User: The target is a bacterial toxin, or possibly one domain of it: MDKIIRWDEAKNQLLQLQRVVSFEEVLNHIEQGTVLNRLMHPNREKYPHQEIFVVEMKGYIWYVPFVENESEIFLKTIIPSRKLLKSFGGKKQ
The starting binder is a nanobody: QVQLVESGGGLVQAGDSLRLSCAASGRTAFIRKIAWFRQAPGKEREFVAAIEWFGPDTYYADSVRGRFTISKDNAKNTVNLRMNSLKSEDTAIYYCAADTRPRSGGVFEPEGYNYWGQGTQVTVSS

Predicted complex (target, then binder):
Amino acid sequence: MDKIIRWDEAKNQLLQLQRVVSFEEVLNHIEQGTVLNRLMHPNREKYPHQEIFVVEMKGYIWYVPFVENESEIFLKTIIPSRKLLKSFGGKKQ
Amino acid sequence: QVQLVESGGGLVQAGDSLRLSCAASGRTAFIRKIAWFRQAPGKEREFVAAIEWFGPDTYYADSVRGRFTISKDNAKNTVNLRMNSLKSEDTAIYYCAADTRPRSGGVFEPEGYNYWGQGTQVTVSS
Repeated sequence: MDKIIRWDEAKNQLLQLQRVVSFEEVLNHIEQGTVLNRLMHPNREKYPHQEIFVVEMKGYIWYVPFVENESEIFLKTIIPSRKLLKSFGGKKQ
Repeated sequence: QVQLVESGGGLVQAGDSLRLSCAASGRTAFIRKIAWFRQAPGKEREFVAAIEWFGPDTYYADSVRGRFTISKDNAKNTVNLRMNSLKSEDTAIYYCAADTRPRSGGVFEPEGYNYWGQGTQVTVSS
């Protein structure tokens, strides 16, 4: 059974405006098998069930927090790696 | 969807080494674990080795521990099985299998995996 990959389109439009990236680009990486890594969210206290896809887009490394259940994945946002590296207190490699 | 293709099988003599490769494609970010199973004629499919896809853990059947080594290269979406000191009892079709489900099935059972390759033949002559 293929999982449904979903997101909030209003958030997607904001990401395109503010960061020049989109959830469609992330979806392409998922479909092409080019996701670099999958990590537990470093803020386990605030986000105990979120994981993060790591993707390269537009010459940068991006973190894509998501939640997953048996039938779907919901992409939350797209964060540049420099910003998250300082808050990335978890030791998951 | 995940696709798995095995390669590297062949005919070798007892005591030889062989390296199997499993190439994964499609939604490989969903893979949680990959295993090798094998099936000899007239026998049930049996577990050989498994590896966690985004983690460090590996697992081996007792019959191959110390002789076989499973490894992965996530950048190339491949899993390898290095088989040393091969015996005639290792003759089988070797299958690569992947599990993509959030709730893990058993590591050692075929039911713990929801995607399967078509297999590659390994024949070890005396």
How does it sit on the target?

Reply: The structures and outcomes here all come from computation, with nothing measured. Numbering is sequential along each chain and follows no antibody scheme.

CDR1 makes much of the contact. Its Gly26 forms a backbone hydrogen bond with target Gly33, while Arg27 makes a salt bridge with target Glu31 and bonds to the backbone of target Lys3. Binder Ala29 rests against target Val35 and Phe53, its backbone bonding to target Arg38, and binder Phe30 lies on target Ile30 and Ile73. Binder Arg32 pairs with target Glu68, close to the likewise positive Arg38.

Elsewhere, Phe54 in CDR2 covers target Asn37 and Arg38, and Pro102 in CDR3 meets target Lys3 and Glu68. Framework residues Gln1 and Asn77 hydrogen-bond to target Asp2 and Gly33, respectively.

User: That design is the incumbent, our best so far. What does mutating its Arg101 to Tyr do?

Reply: Computed binding goes down. Arg101 has no stable contact, whereas the tyrosine leans on target Arg38. Binder Phe54 gains target Leu36, but binder Arg32 loses both its proximity to Arg38 and its salt bridge with target Glu68. The lost bridge may outweigh the new packing.

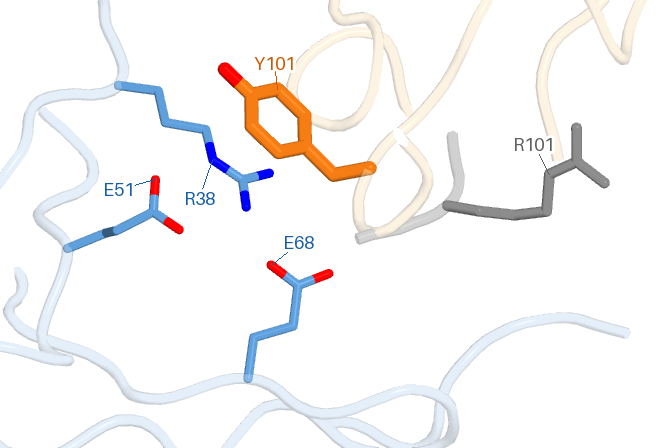
Arg101 to Tyr, with the old side chain gray, the new one orange, and target Arg38, Glu51 and Glu68 blue. In every panel, a dashed line is a polar contact in that particular model; only those that persist from model to model count as bonds in the text.

User: What about Pro102 to Val?

Reply: The modelled interface improves, and Val102 joins the incumbent. Proline touches target Lys3 and Glu68; valine lies along target Glu68, Asn69 and Glu70, while binder Phe30 picks up Lys3. A small branched residue without proline's backbone constraint may follow this stretch more closely.

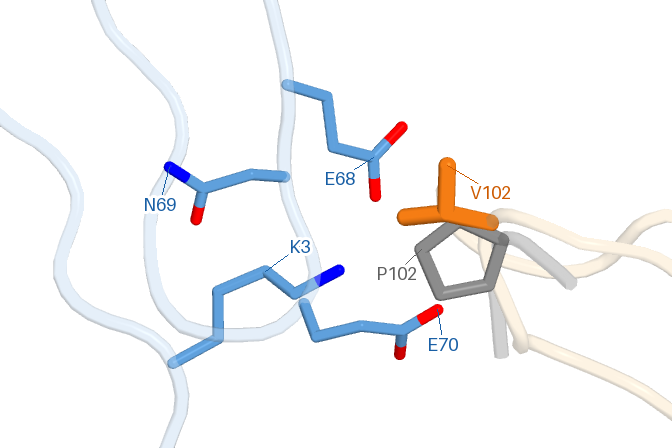
Pro102 to Val, with target Lys3, Glu68, Asn69 and Glu70.

User: And Arg32 to Asp?

Reply: The predicted effect is strongly negative. Arginine pairs with target Glu68, and with aspartate the model finds no reliable placement for the binder. Reversing the charge might seem to suit target Arg38, but it probably turns attraction to Glu68 into repulsion.

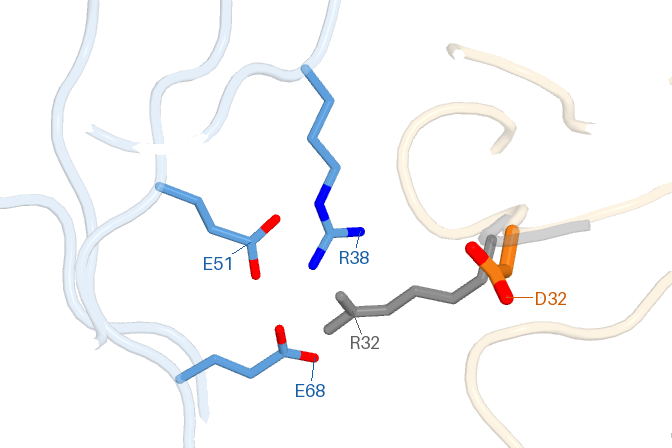
Arg32 to Asp, with target Arg38, Glu51 and Glu68.

User: How does a round of Gly26 to Val, Arg27 to Glu, Phe54 to Leu and Val102 to Phe fare?

Reply: It comes out far behind in the prediction, with no dependable pose. Glutamate puts a negative charge where arginine pairs with target Glu31, which is one plausible cause. Contacts with target Gly33, Asn37, Arg38 and Glu68 through Glu70 are also at stake, so no single mutation takes the blame.

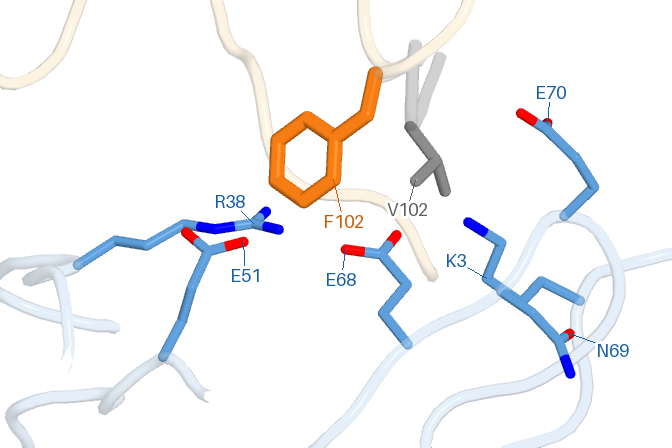
Val102 to Phe, overlaid on the earlier pose, with target Lys3, Arg38, Glu51 and Glu68 through Glu70.

User: What happens with Ala29 to Gly?

Reply: The modelled interface deteriorates sharply. The backbone bond to target Arg38 survives, but this position no longer touches target Val35 and Phe53. Binder Phe30 now reaches Phe53 and binder Thr28 bonds to target Gly33, without making up the loss. Alanine's methyl group apparently fills a small hydrophobic space.

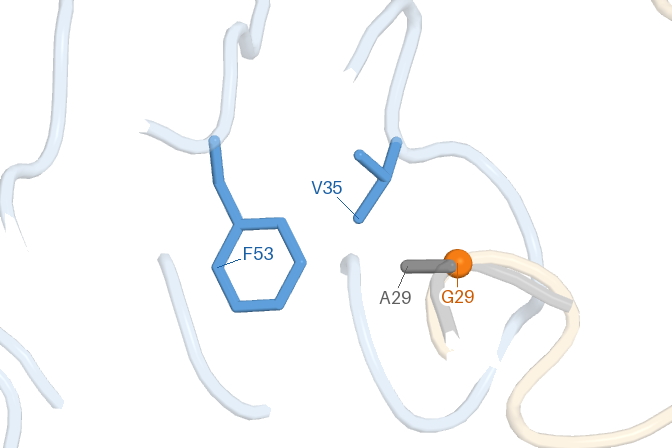
Ala29 to Gly, with target Val35 and Phe53.

User: And Arg27 to Ser, Ala29 to Ile, Phe30 to Leu and Arg32 to Glu together?

Reply: This variant is far less likely to bind, by the model, and its position is uncertain. It removes the arginines that pair with target Glu31 and Glu68 while reshaping the side chains facing target Val35, Phe53 and Ile73. Lost charge pairing may contribute, but the effects cannot be separated.

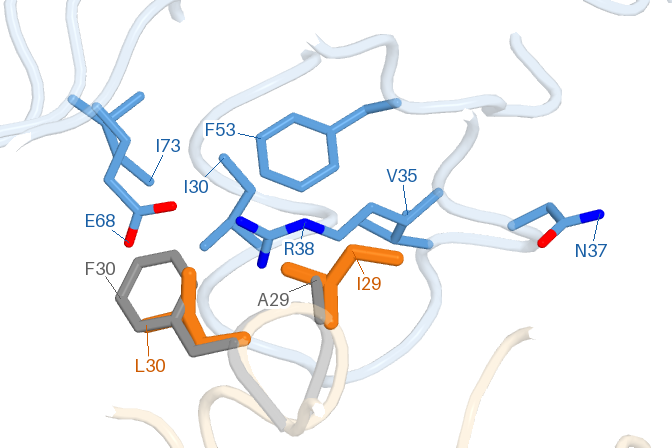
Ala29 to Ile and Phe30 to Leu, overlaid on the earlier pose, with target residues including Ile30, Val35, Phe53 and Ile73.

User: What about Thr28 to Ile, Ala29 to Ile, Phe30 to Glu and Arg32 to Leu?

Reply: Computed binding goes down steeply, and no trustworthy complex emerges. In the incumbent, Thr28 only grazes target Gly33, while the others make firmer contacts. Leucine cannot form the bridge to target Glu68, and glutamate would bring a charge near target Ile30 and Ile73. Either could hurt, as could extra bulk at binder position 29.

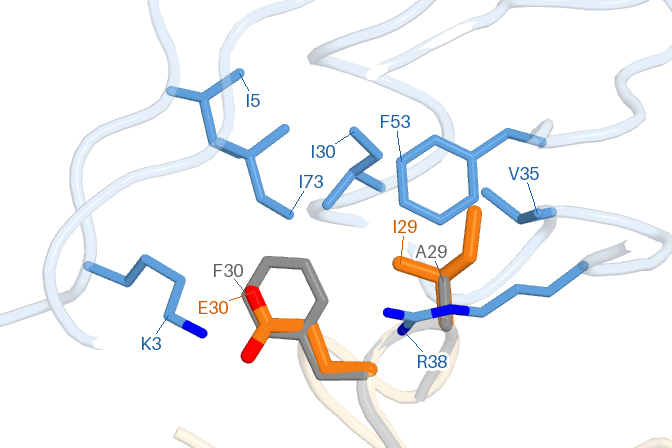
Phe30 to Glu and Ala29 to Ile, overlaid on the earlier pose, with target residues including Ile30, Val35, Phe53 and Ile73.

User: What does Phe54 to Gly do?

Reply: It has a large negative predicted effect. The ring lies against target Asn37 and Arg38, and without it the model cannot settle on a pose. Aromatic faces pack well against amide and guanidinium groups, so this ring may be an anchor, though glycine could also loosen CDR2.

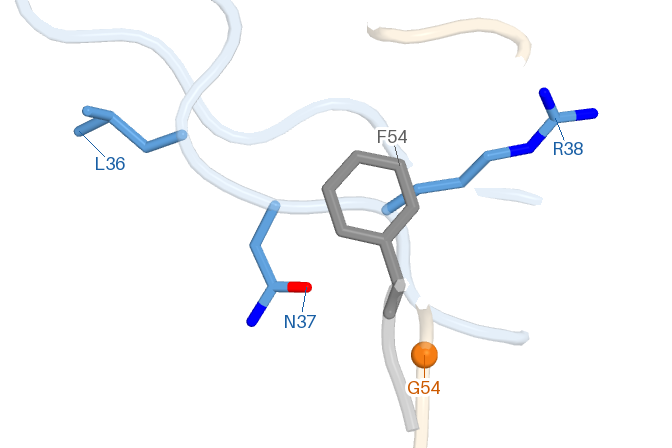
Phe54 to Gly, overlaid on the earlier pose, with target Leu36, Asn37 and Arg38.

User: And Phe30 to Leu by itself?

Reply: That comes out ahead in the prediction, so the incumbent now carries Leu30 with Val102. Phenylalanine presses against target Lys3, Ile30 and Ile73, whereas leucine only brushes target Arg38, Glu68 and Ile73. These lighter contacts do not explain the gain. A smaller hydrophobic side chain may simply be easier to accommodate.

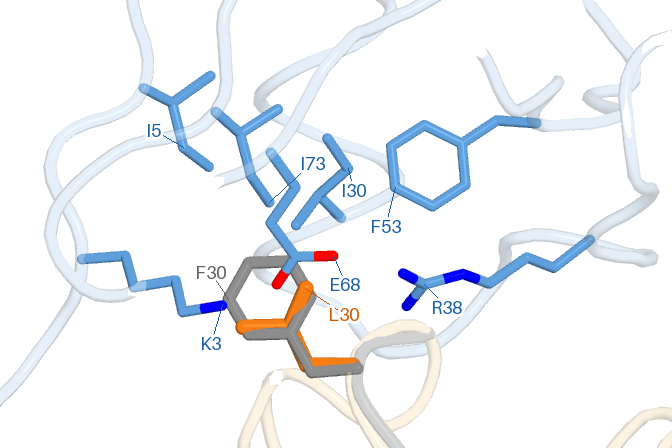
Phe30 to Leu, with target residues including Lys3, Ile30, Arg38, Glu68 and Ile73.

User: How about a round of Asp57 to Asn, Arg101 to Tyr, Arg103 to Asp and Glu111 to Ser?

Reply: Computed binding goes up, and all four mutations enter the incumbent. None of the new residues holds a lasting contact with the target. Target Glu70 loses a light touch from binder Arg101 and hydrogen bonds from the backbones of binder Arg103 and Val102. Meanwhile, binder Arg27 gains packing against target Ile5, and binder Phe54 against target Leu36.

The benefit may be indirect and cannot be assigned to one mutation. Tyr101, unfavorable alone in the starting design, does not lean on target Arg38 here, which suggests its effect depends on its surroundings.

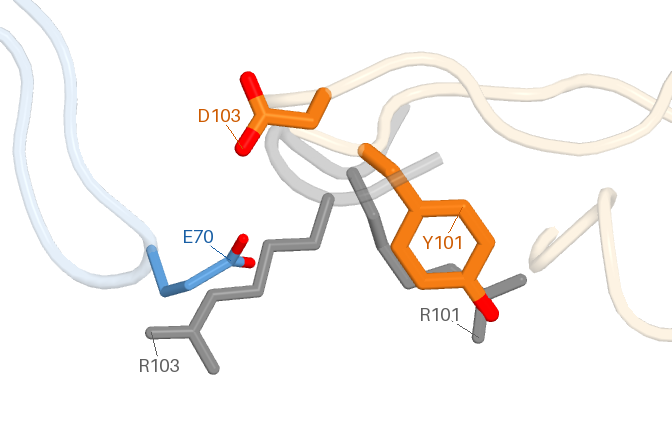
Arg103 to Asp and Arg101 to Tyr, with target Glu70.

User: What about Ala29 to Ile alone?

Reply: By the model, the nanobody becomes much less likely to bind. Isoleucine keeps alanine's contacts with target Val35, Phe53 and Arg38 and adds target Ile30, while binder Val102 regains its bond to target Glu70. However, binder Phe54 loses target Leu36, and binder Asn77 loses its bond to target Gly33. The bulk may shift the binder out of place. Together with the glycine result, this suggests a space sized for alanine.

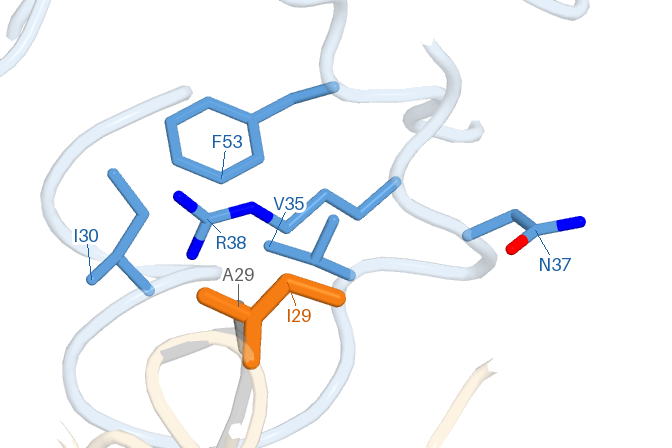
Ala29 to Ile, with target Ile30, Val35, Asn37, Arg38 and Phe53.

User: And Gly26 to Lys, Arg27 to Val, Phe54 to Leu and Val102 to Thr?

Reply: The combination falls far behind the incumbent in the prediction, leaving the binding mode unresolved. Valine cannot reproduce Arg27's salt bridge with target Glu31, and leucine lacks the flat ring that covers target Leu36 through Arg38. Those are plausible costs, although the other mutations may matter too.

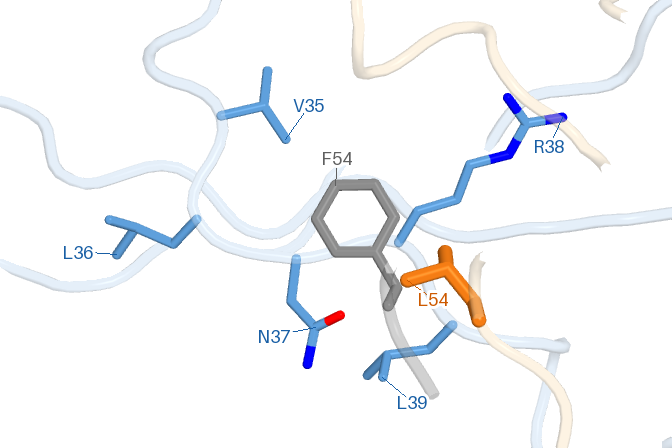
Phe54 to Leu, with target Val35, Leu36, Asn37, Arg38 and Leu39.

User: How does Gly26 to Thr do?

Reply: The modelled interface deteriorates. Glycine's backbone bond with target Gly33 disappears, and threonine makes only glancing contact with target Glu31. Binder Arg27 gains a backbone bond with target Ile30 and binder Leu30 settles against target Ile73, but binder Phe54 loses target Leu36. Glycine may allow a backbone shape that branched threonine resists.

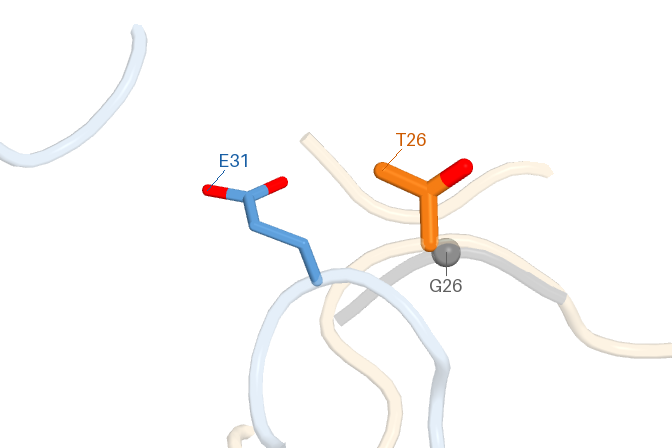
Gly26 to Thr, with target Glu31.

User: What happens with Arg32 to Asn?

Reply: Computed binding goes down sharply. In this incumbent, Arg32 forms salt bridges with target Glu51 and Glu68; with asparagine, no convincing pose is found. Because asparagine is neutral, the result suggests that losing arginine's charge and reach is costly even without added repulsion.

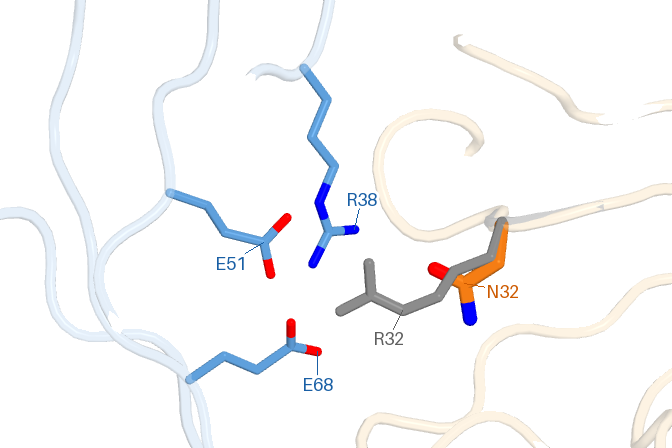
Arg32 to Asn, overlaid on the earlier pose, with target Arg38, Glu51 and Glu68.

User: And Leu30 to Glu?

Reply: Here the predicted effect is heavily negative, and the binder cannot be placed reliably. Leucine only skims target Arg38, Glu68 and Ile73, yet light contact does not mean any residue will do. A carboxylate is probably unwelcome beside hydrophobic Ile73 and acidic Glu68, despite the nearby arginine.

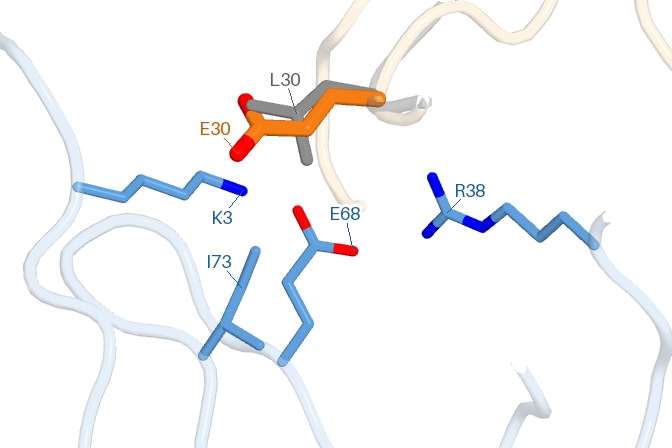
Leu30 to Glu, overlaid on the earlier pose, with target Lys3, Arg38, Glu68 and Ile73.

User: What does Arg32 to Asp do on the current incumbent?

Reply: It again comes out far behind in the prediction, without a credible pose. A short acidic side chain replaces the partner of target Glu51 and Glu68 and would probably repel them. The mutations adopted since the earlier attempt do not rescue it.

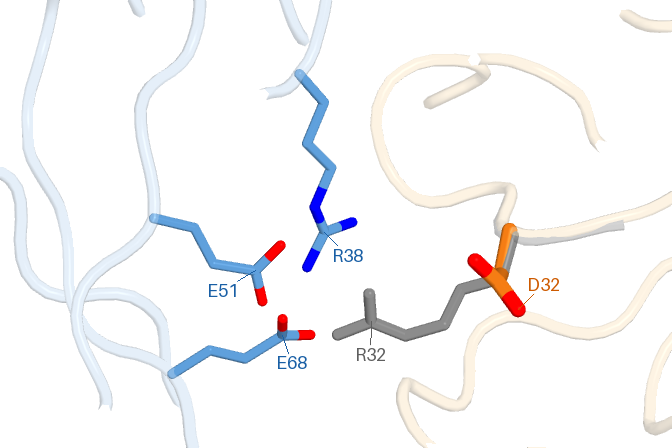
Arg32 to Asp, overlaid on the earlier pose, with target Arg38, Glu51 and Glu68.

User: How about Arg27 to Phe, Ala29 to Pro, Arg32 to Ser and Phe54 to Trp?

Reply: The model makes this variant far less likely to bind and leaves its orientation in doubt. The partners of target Glu31, Glu51 and Glu68 are gone, proline constrains a backbone that bonds to target Arg38, and tryptophan needs more room over target Leu36 through Arg38. The round does not reveal each mutation's share.

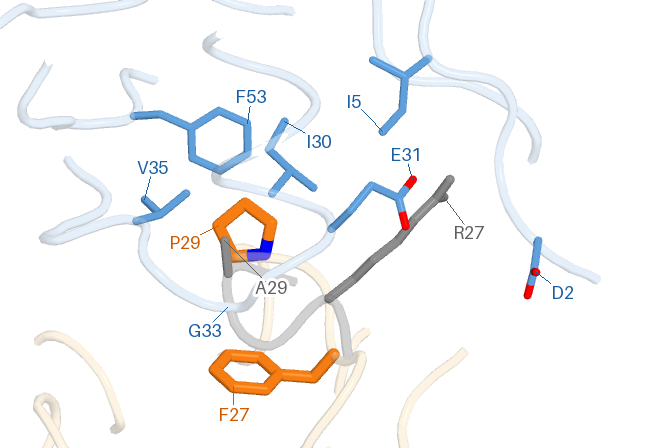
Arg27 to Phe and Ala29 to Pro, overlaid on the earlier pose, with target residues including Ile5, Ile30, Glu31, Val35 and Phe53.

User: Which design is best overall?

Reply: It is the incumbent carrying Phe30 to Leu, Asp57 to Asn, Arg101 to Tyr, Pro102 to Val, Arg103 to Asp and Glu111 to Ser. It comes out far ahead of the start in the prediction, with a confidently modelled interface.
Its sequence is: QVQLVESGGGLVQAGDSLRLSCAASGRTALIRKIAWFRQAPGKEREFVAAIEWFGPNTYYADSVRGRFTISKDNAKNTVNLRMNSLKSEDTAIYYCAADTYVDSGGVFEPSGYNYWGQGTQVTVSS

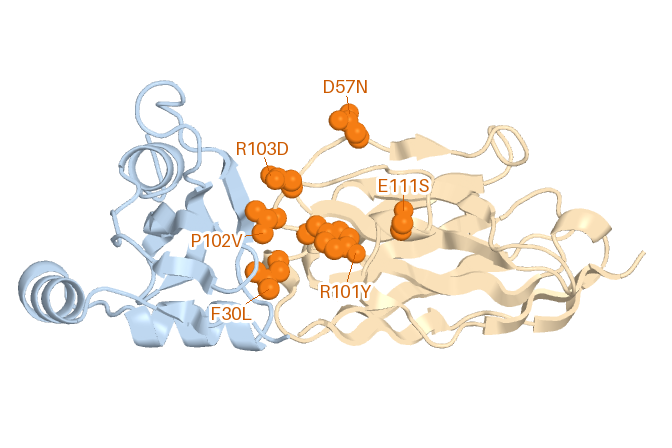
The whole final complex, with the target pale blue, the binder pale orange, and side chains that differ from the start as orange spheres.

User: What does this target want from a binder?

Reply: The predictions favor an interface built around CDR1. Binder position 32 calls for a long, positive side chain, with arginine reaching target Glu51 and Glu68 despite nearby Arg38. Position 29 suits alanine against target Val35 and Phe53, and position 26 suits glycine, bonded to the backbone of target Gly33. Binder Arg27 looks worth keeping for its bridge to target Glu31, although no round changes it alone. At binder position 30, hydrophobic leucine is preferred to phenylalanine.

On the flanks, the model favors keeping Phe54's aromatic ring over target Leu36 through Arg38, and valine over proline at 102, alongside target Glu68 through Glu70. The changes at binder positions 57, 101, 103 and 111 are supported only as a group.

The predictions argue against acidic residues at binder positions 30 and 32, a short neutral residue at 32, shrinking or bulking up Ala29, threonine at 26, and stripping the side chain from Phe54. They also caution against judging by added contacts alone, since a new contact can come at the expense of existing ones elsewhere.